# Mutations in a minibinder against a VRR-NUC domain-containing protein

The binder covered a largely helical surface of its target, a VRR-NUC domain-containing protein, together with loops near both ends of the target chain. It was a 90-residue minibinder that made contact mainly through its third and fourth helices. All structures and effects described here were computed, not measured.

Target sequence: MTPLAPRCTHKKSNTAGQGSESQEQQALFAWWALAGPKLCPDRPAPVMYAIPNGGRRDAITGARLKAEGVLAGVPDIFLAVPAHGYAGLYIELKRRNGGRVSPAQKLVMQRLRSHGYACTVCHGCEAAINAIQSYLLWGEVFDGD

Starting binder sequence: SDNEEILSLVEQVEAHLPEVKIPEAYKQYVRNGIEEFKEALAKGDLEGMLNSMNKIFSVLIEVDDPIIQDLLARIQVVMRRITAKAKAAR

A model of the two together, with the target as the first chain:
Amino acid sequence: MTPLAPRCTHKKSNTAGQGSESQEQQALFAWWALAGPKLCPDRPAPVMYAIPNGGRRDAITGARLKAEGVLAGVPDIFLAVPAHGYAGLYIELKRRNGGRVSPAQKLVMQRLRSHGYACTVCHGCEAAINAIQSYLLWGEVFDGD
Amino acid sequence: SDNEEILSLVEQVEAHLPEVKIPEAYKQYVRNGIEEFKEALAKGDLEGMLNSMNKIFSVLIEVDDPIIQDLLARIQVVMRRITAKAKAAR
Repeated sequence: MTPLAPRCTHKKSNTAGQGSESQEQQALFAWWALAGPKLCPDRPAPVMYAIPNGGRRDAITGARLKAEGVLAGVPDIFLAVPAHGYAGLYIELKRRNGGRVSPAQKLVMQRLRSHGYACTVCHGCEAAINAIQSYLLWGEVFDGD
Repeated sequence: SDNEEILSLVEQVEAHLPEVKIPEAYKQYVRNGIEEFKEALAKGDLEGMLNSMNKIFSVLIEVDDPIIQDLLARIQVVMRRITAKAKAAR
């Protein structure tokens, strides 16, 4: 029988690049729903959520989102659980075999780290699962970039 | 030393594993994680040590076995010391 933690096994979709990243993120949150309470022994109803950064948009949609406070370069996911001296963990989730950290993403992550947040770049759901476990269990953060 | 202590603890997990009430496939996954951990420890590979320990914990953290839960708690203490020392050295 397979391990108790869900694996990120998604391998194809009709929109391969987009569907594959979305499937990885969906698998990650499915895993978190089961594992989160167990990984947080103080039981403070732990919270993790996706940050919609906007994607490619037409100019009007992009301007409205910016006016509403969307910040380019913010990581995709925030784990709102302080641990081991960090205020929380930001996760940039990339496809398993792709994706580079843009200059905007690097700048935002540098600023977040300077304010006491942990930041990591993960290629695929399995890497993200390992990063969350290492942050919560051991207080170790691998930058990933 | 912390390395001797953590090795003793994972070996105690391995020794008790036959008594744990989980499917054999999960026990084998834990044994594989323990072997990976020992290899990473011998090489001083911190990331490998944490990844393998994550595999072990992903199975055992839910197990209703007081010996396992005591061993996991002790492992957490020692591993946090190991990671803190590695962080300070960087």

Each variant was made from the best design so far and compared with it. Its mutations were carried forward only where stated.

## L50F+M53L

In binder helix 3, Leu50 lay against target Trp138, Glu140 and Phe142, and Met53 also touched Trp138. The variant was predicted to bind more weakly than the starting design. Phe50 and Leu53 kept the same partners, so their shapes may have fitted less well. Binder Arg80 also lost target His84, while Lys87 replaced Arg90 in the salt bridge to target Glu140.

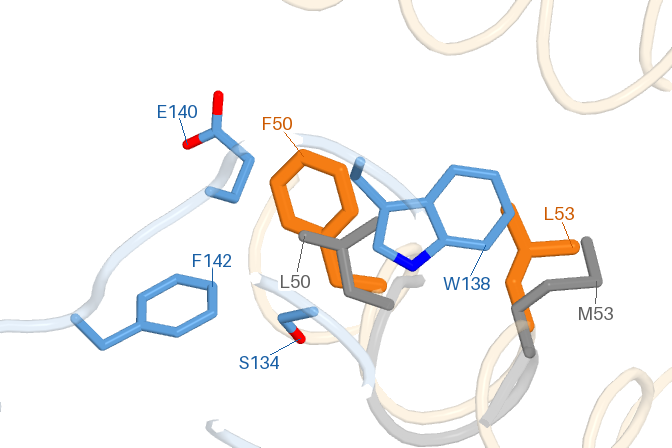
L50F+M53L beside target Trp138, Glu140 and Phe142, with old side chains in gray, new ones in orange and target residues in blue. Dashes in these pictures mark polar contacts in a single prediction; only those that persist from model to model count as bonds in the text.

## L50Y+M53F

The same binder pair, Leu50 and Met53 beside target Trp138, both became aromatic. This was expected to reduce affinity greatly. Both rings retained the original partners, but binder Phe57 lost Trp138 and gained target Leu39, suggesting that the added bulk disturbed packing around the tryptophan.

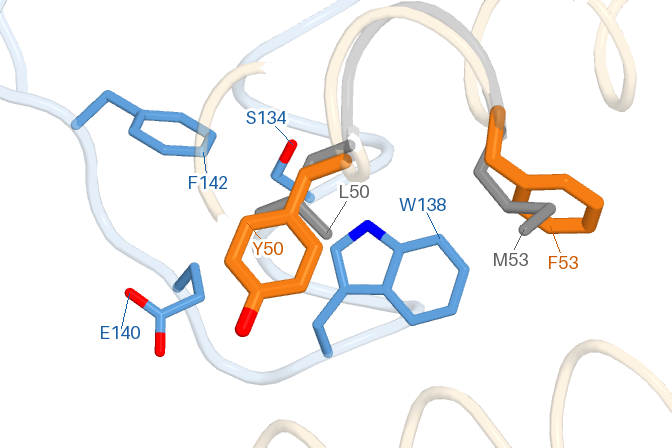
L50Y+M53F near target Ser134, Trp138, Glu140 and Phe142.

## M79K+K87W

In binder helix 4, Met79 rested on target Trp138, and Lys87 hydrogen-bonded to the backbone of target Gly139. The variant was a far poorer predicted binder. It could not be placed reliably on the target, leaving its contacts unknown. A charge beside the tryptophan or loss of the lysine's hydrogen bond could have been responsible.

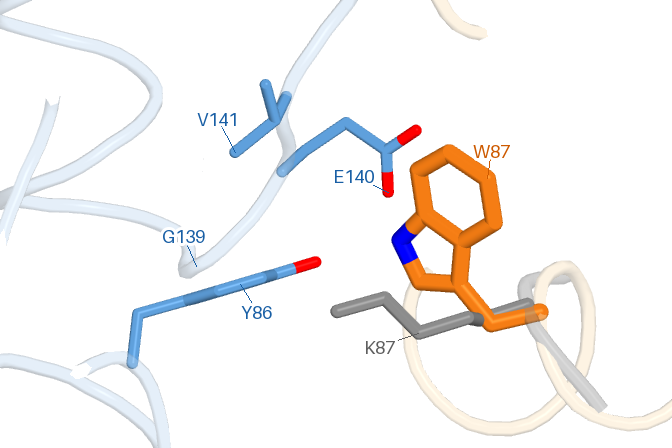
K87W near target Tyr86, Gly139 and Glu140, with the variant overlaid on the earlier design's pose.

## F57K+R80Q

Binder Phe57 contacted target Leu137 and Trp138, while Arg80 touched target His84 and Trp138 and hydrogen-bonded to the Leu137 backbone. Much weaker binding was predicted for the variant. Lys57 kept only Trp138, and Gln80 scarcely reached the arginine's partners. Lost nonpolar packing and the missing backbone bond may both have contributed.

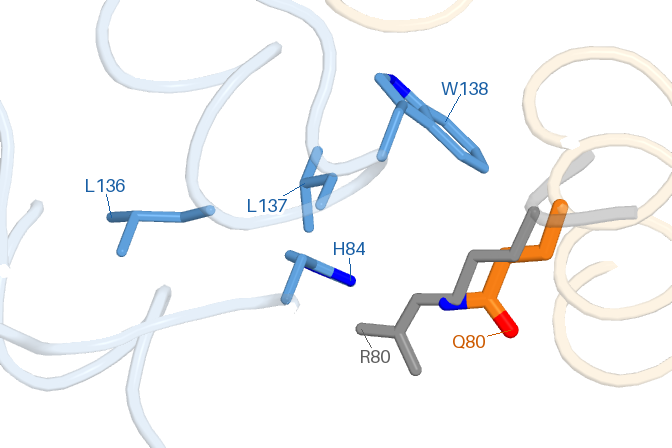
R80Q with target His84, Leu137 and Trp138.

## A25L+F57Y

Ala25, in binder helix 2, touched target Met1, and binder Phe57 lay over target Leu137 and Trp138. Predicted affinity was essentially unchanged, and the starting design was retained. Leu25 made no lasting contact, whereas Tyr57 kept both partners, consistent with either aromatic ring suiting this site.

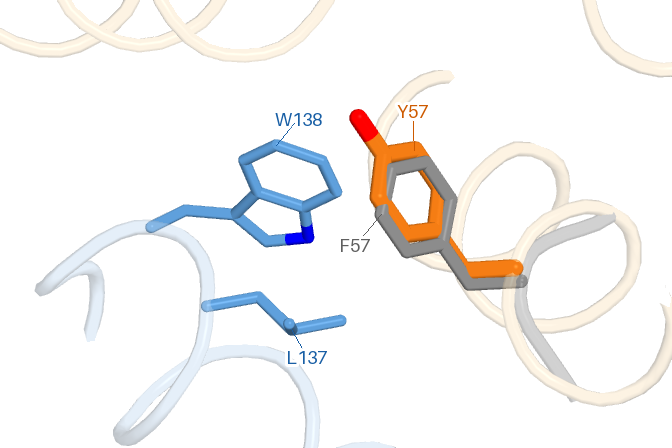
F57Y beside target Leu137 and Trp138.

## N51D+I61V

In binder helix 3, Asn51 only grazed target Asn130, as Ile61 did target Lys38. The variant was expected to be a much weaker binder. Asp51 remained marginal, Val61 settled against Lys38, and binder Arg90 lost its salt bridge to target Glu140. These modest changes did not readily explain so large an effect.

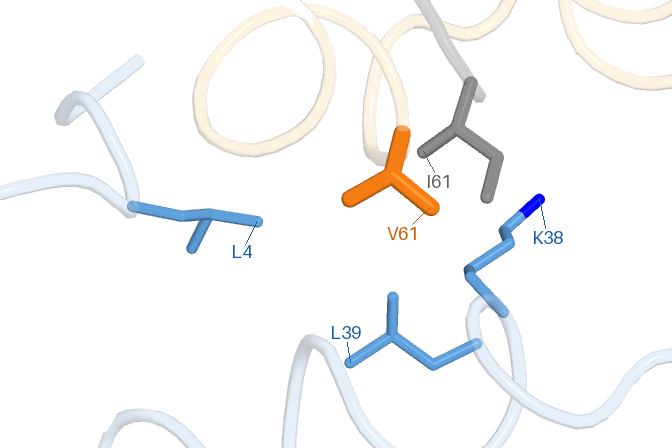
I61V near target Leu4, Lys38 and Leu39.

## E47M+T83F

Binder Glu47, in helix 3, leaned on target Phe142, and Thr83, in helix 4, hydrogen-bonded to the backbone of target Trp138. The mutations were expected to reduce affinity. Met47 kept Phe142, and Phe83 touched Trp138 without the hydrogen bond. Binder Lys87 also lost its bond to target Gly139, so the ring probably failed to compensate for the lost polar contacts.

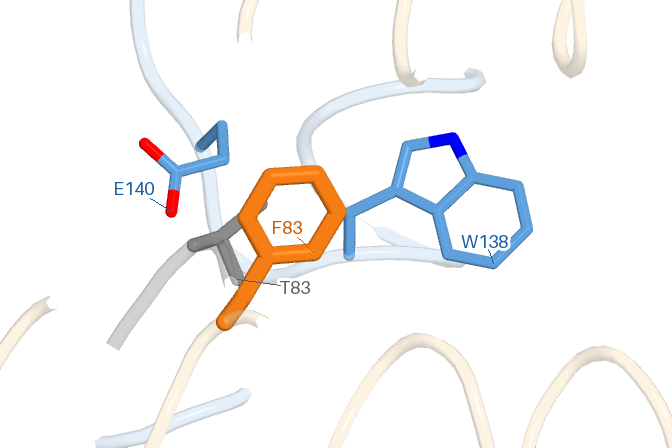
T83F with target Trp138 and Glu140.

## Y26F+S58T

Tyr26, in binder helix 2, contacted target Thr2 and Pro3 and hydrogen-bonded to the Thr2 backbone. Ser58, in helix 3, brushed target Leu4, Ala5 and Gln133. The variant was a poorer predicted binder. Phe26 lay against target Met1 and Pro3 without the hydrogen bond, a loss that may have outweighed the new bond from Thr58 to Gln133.

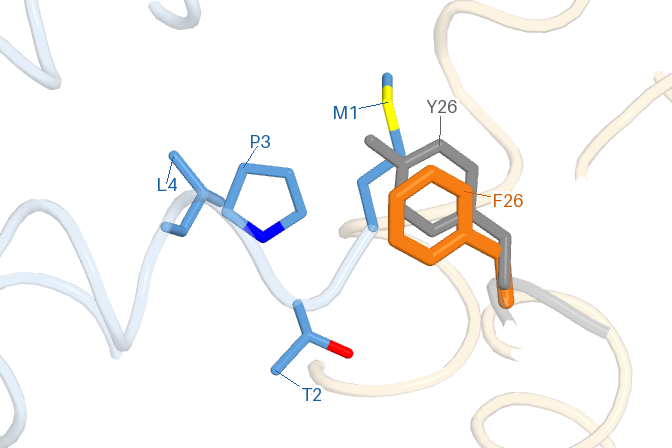
Y26F beside target Met1, Thr2, Pro3 and Leu4.

## M53W+I61M

Binder Met53 touched target Trp138, while Ile61 sat at the edge of target Lys38. This variant was predicted to bind more weakly. Trp53 kept Trp138 and Met61 reached target Lys38 and Leu39, but binder Phe57 lost Trp138 and Arg80 lost target His84. As with Phe53, a ring here may have displaced its neighbor.

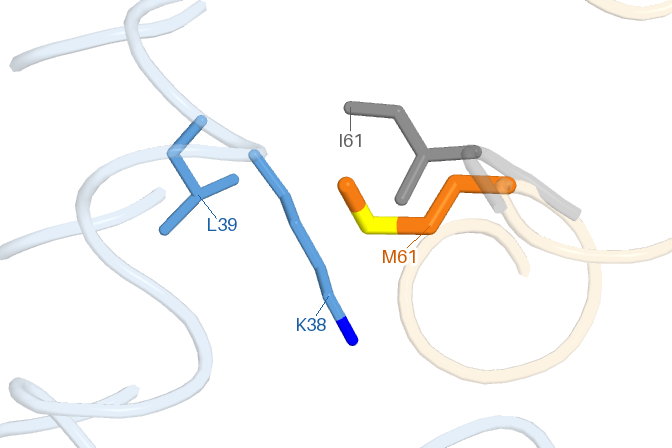
I61M with target Lys38 and Leu39.

## L46F+F57E

In binder helix 3, Leu46 lightly contacted target Glu140, and Phe57 covered target Leu137 and Trp138. The pair was expected to make a weaker binder. Phe46 had no stable partner, and Glu57 kept only Leu137. The binder shifted, gaining bonds to target Asn130 but losing contacts with target Pro3 and Phe142. A carboxylate probably suited the nonpolar patch poorly.

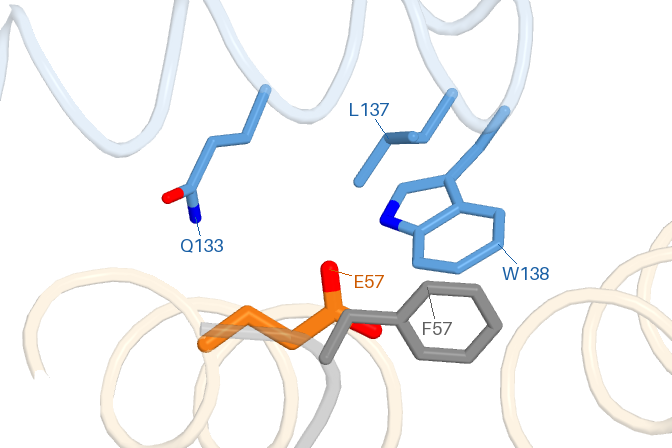
F57E near target Gln133, Leu137 and Trp138.

## Y26R+E62F

Binder Tyr26 lay along target Thr2 and Pro3, and Glu62, in helix 3, formed a salt bridge with target Lys38. The variant was predicted to bind more tightly and became the best design so far.

Arg26 preserved the hydrogen bond to the Thr2 backbone, while Phe62 nestled among target Pro3, Ala5, Leu34, Ala35 and Lys38. Binder Asn51 and Asn54 gained bonds to target Asn130, and Ile61 closed on Lys38. Covering a largely nonpolar patch was plausibly worth more than the salt bridge, although neither mutation was tested alone.

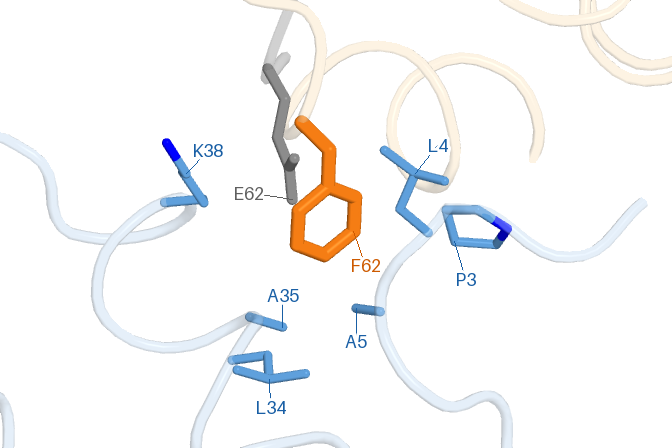
E62F among target Pro3, Ala5, Leu34, Ala35 and Lys38.

## S58F+Q76R

In the design now carrying Arg26 and Phe62, binder Ser58 skimmed target Pro3 and Gln133, and Gln76, in helix 4, touched target Trp138. The mutations were expected to enhance affinity, and both were carried forward.

Phe58 met target Pro6 and Ile129. Arg76 lay against target Pro41 and Leu137 and hydrogen-bonded to the backbone of target Leu39. The ring likely buried more nonpolar surface while the longer arginine reached a backbone acceptor, but their contributions could not be separated.

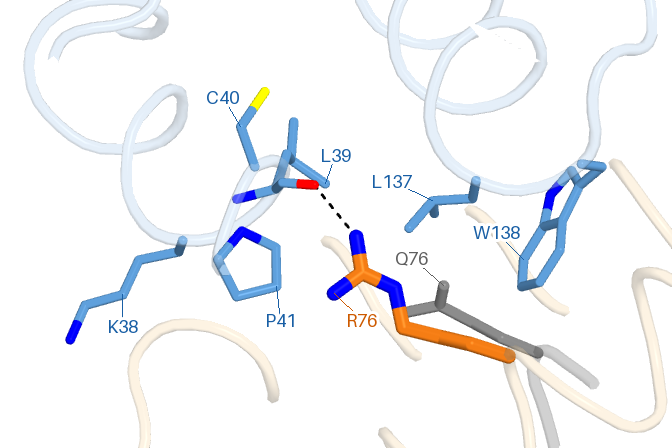
Q76R with target Leu39, Pro41, Leu137 and Trp138.

## N3E+F62D

Asn3, in binder helix 1, had no persistent target contact, whereas Phe62 touched target Thr2, Pro3, Leu34, Ala35 and Lys38. The variant was a poorer predicted binder than the best design so far. Binder Glu3 likewise found no partner, and Asp62 only grazed Lys38. Loss of the ring's packing was the likely cause, supporting a role for Phe62 in the earlier gain.

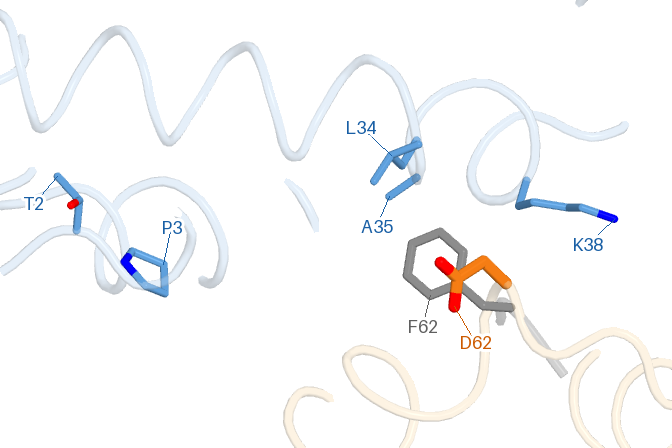
F62D near target Thr2, Pro3, Leu34, Ala35 and Lys38.

## R26K+R76H

Binder Arg26 touched target Thr2, and Arg76 engaged target Leu39, Pro41 and Leu137. The variant was predicted to bind about equally well and was not adopted. Lys26 moved to target Leu4, while His76 contacted Leu137 and target Trp138 and hydrogen-bonded to the Leu137 backbone. The new backbone bond may have substituted for the old.

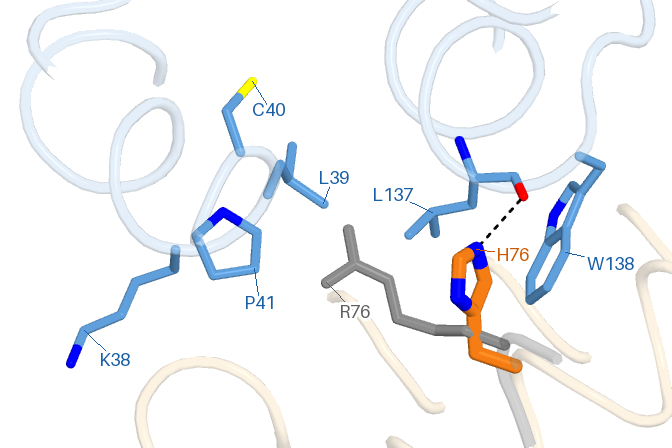
R76H beside target Leu39, Pro41, Leu137 and Trp138.

## N54L+F58W

Asn54, in binder helix 3, hydrogen-bonded to target Asn130, Gln133, Ser134 and Trp138, and Phe58 rested on target Pro6 and Ile129. These mutations were expected to reduce affinity sharply. Leu54 kept the same neighbors but none of the bonds, Trp58 exchanged Pro6 for target Glu126, and binder Arg76 lost target Pro41. Removal of the polar network was a likely cause, though the larger ring may have contributed.

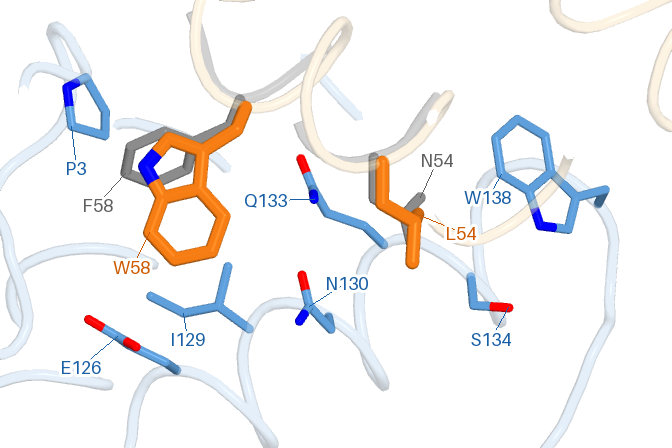
N54L+F58W with target Glu126, Ile129, Asn130, Gln133, Ser134 and Trp138.

## R26Q+K87R

Binder Arg26 contacted target Thr2, and Lys87 bonded to the backbone of target Gly139. Affinity was expected to stay about the same, and the mutations were not kept. Gln26 touched target Leu4. Arg87 bonded to the target backbone at Trp138 and Gly139 and formed a salt bridge with Glu140, while binder Thr83 regained its bond to Trp138. These added polar contacts may have done little more than replace interactions with water.

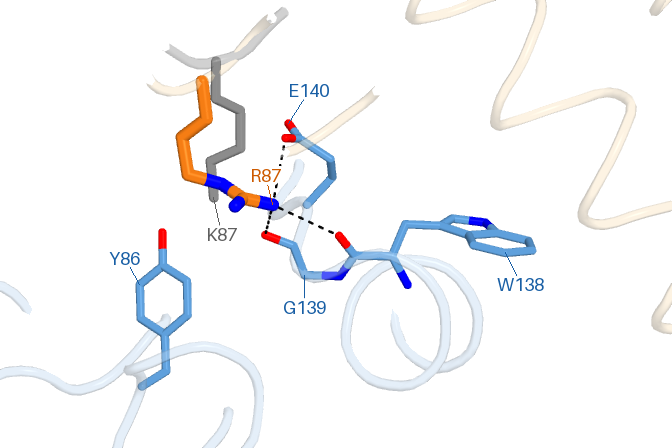
K87R near target Tyr86, Trp138, Gly139 and Glu140.

## Y26R+S58F+E62F+Q76R

The best design overall carried these four mutations and was predicted to bind far more tightly than the starting design, with a confidently modelled interface.

Final binder sequence: SDNEEILSLVEQVEAHLPEVKIPEARKQYVRNGIEEFKEALAKGDLEGMLNSMNKIFFVLIFVDDPIIQDLLARIRVVMRRITAKAKAAR

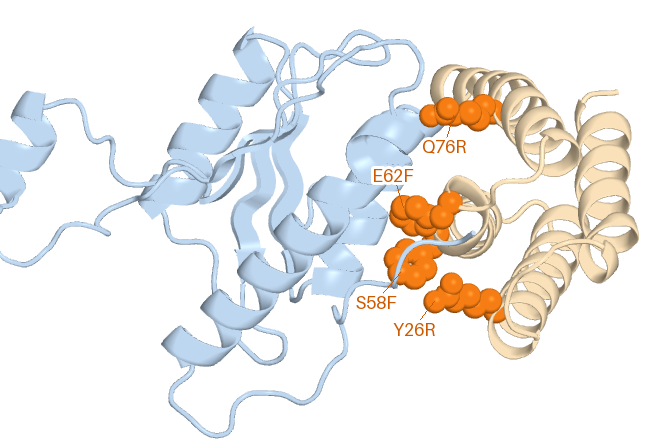
The final complex, with the target in pale blue, the binder in pale orange and the side chains changed by Y26R+S58F+E62F+Q76R as orange spheres.

The predictions favored a nonpolar core around target Trp138, formed by binder Leu50, Met53, Met79 and either Phe57 or Tyr57, next to the hydrogen bonds of Asn54. They also favored extending this surface with binder Phe58 against target Pro6 and Ile129, and binder Phe62 against the patch around target Pro3, Leu34 and Ala35. Along binder helix 4, the preferred designs had side chains able to bond to the target backbone: arginine or histidine at 76, arginine at 80, threonine at 83, and lysine or arginine at 87. Position 26 accepted arginine, lysine or glutamine.

Because mutations came in pairs, individual preferences remained inferences. The predictions disfavored variants with rings at binder positions 50, 53 or 83, charges in place of the nonpolar side chains at 57, 62 or 79, the N51D+I61V pair, or a nonpolar replacement for Asn54.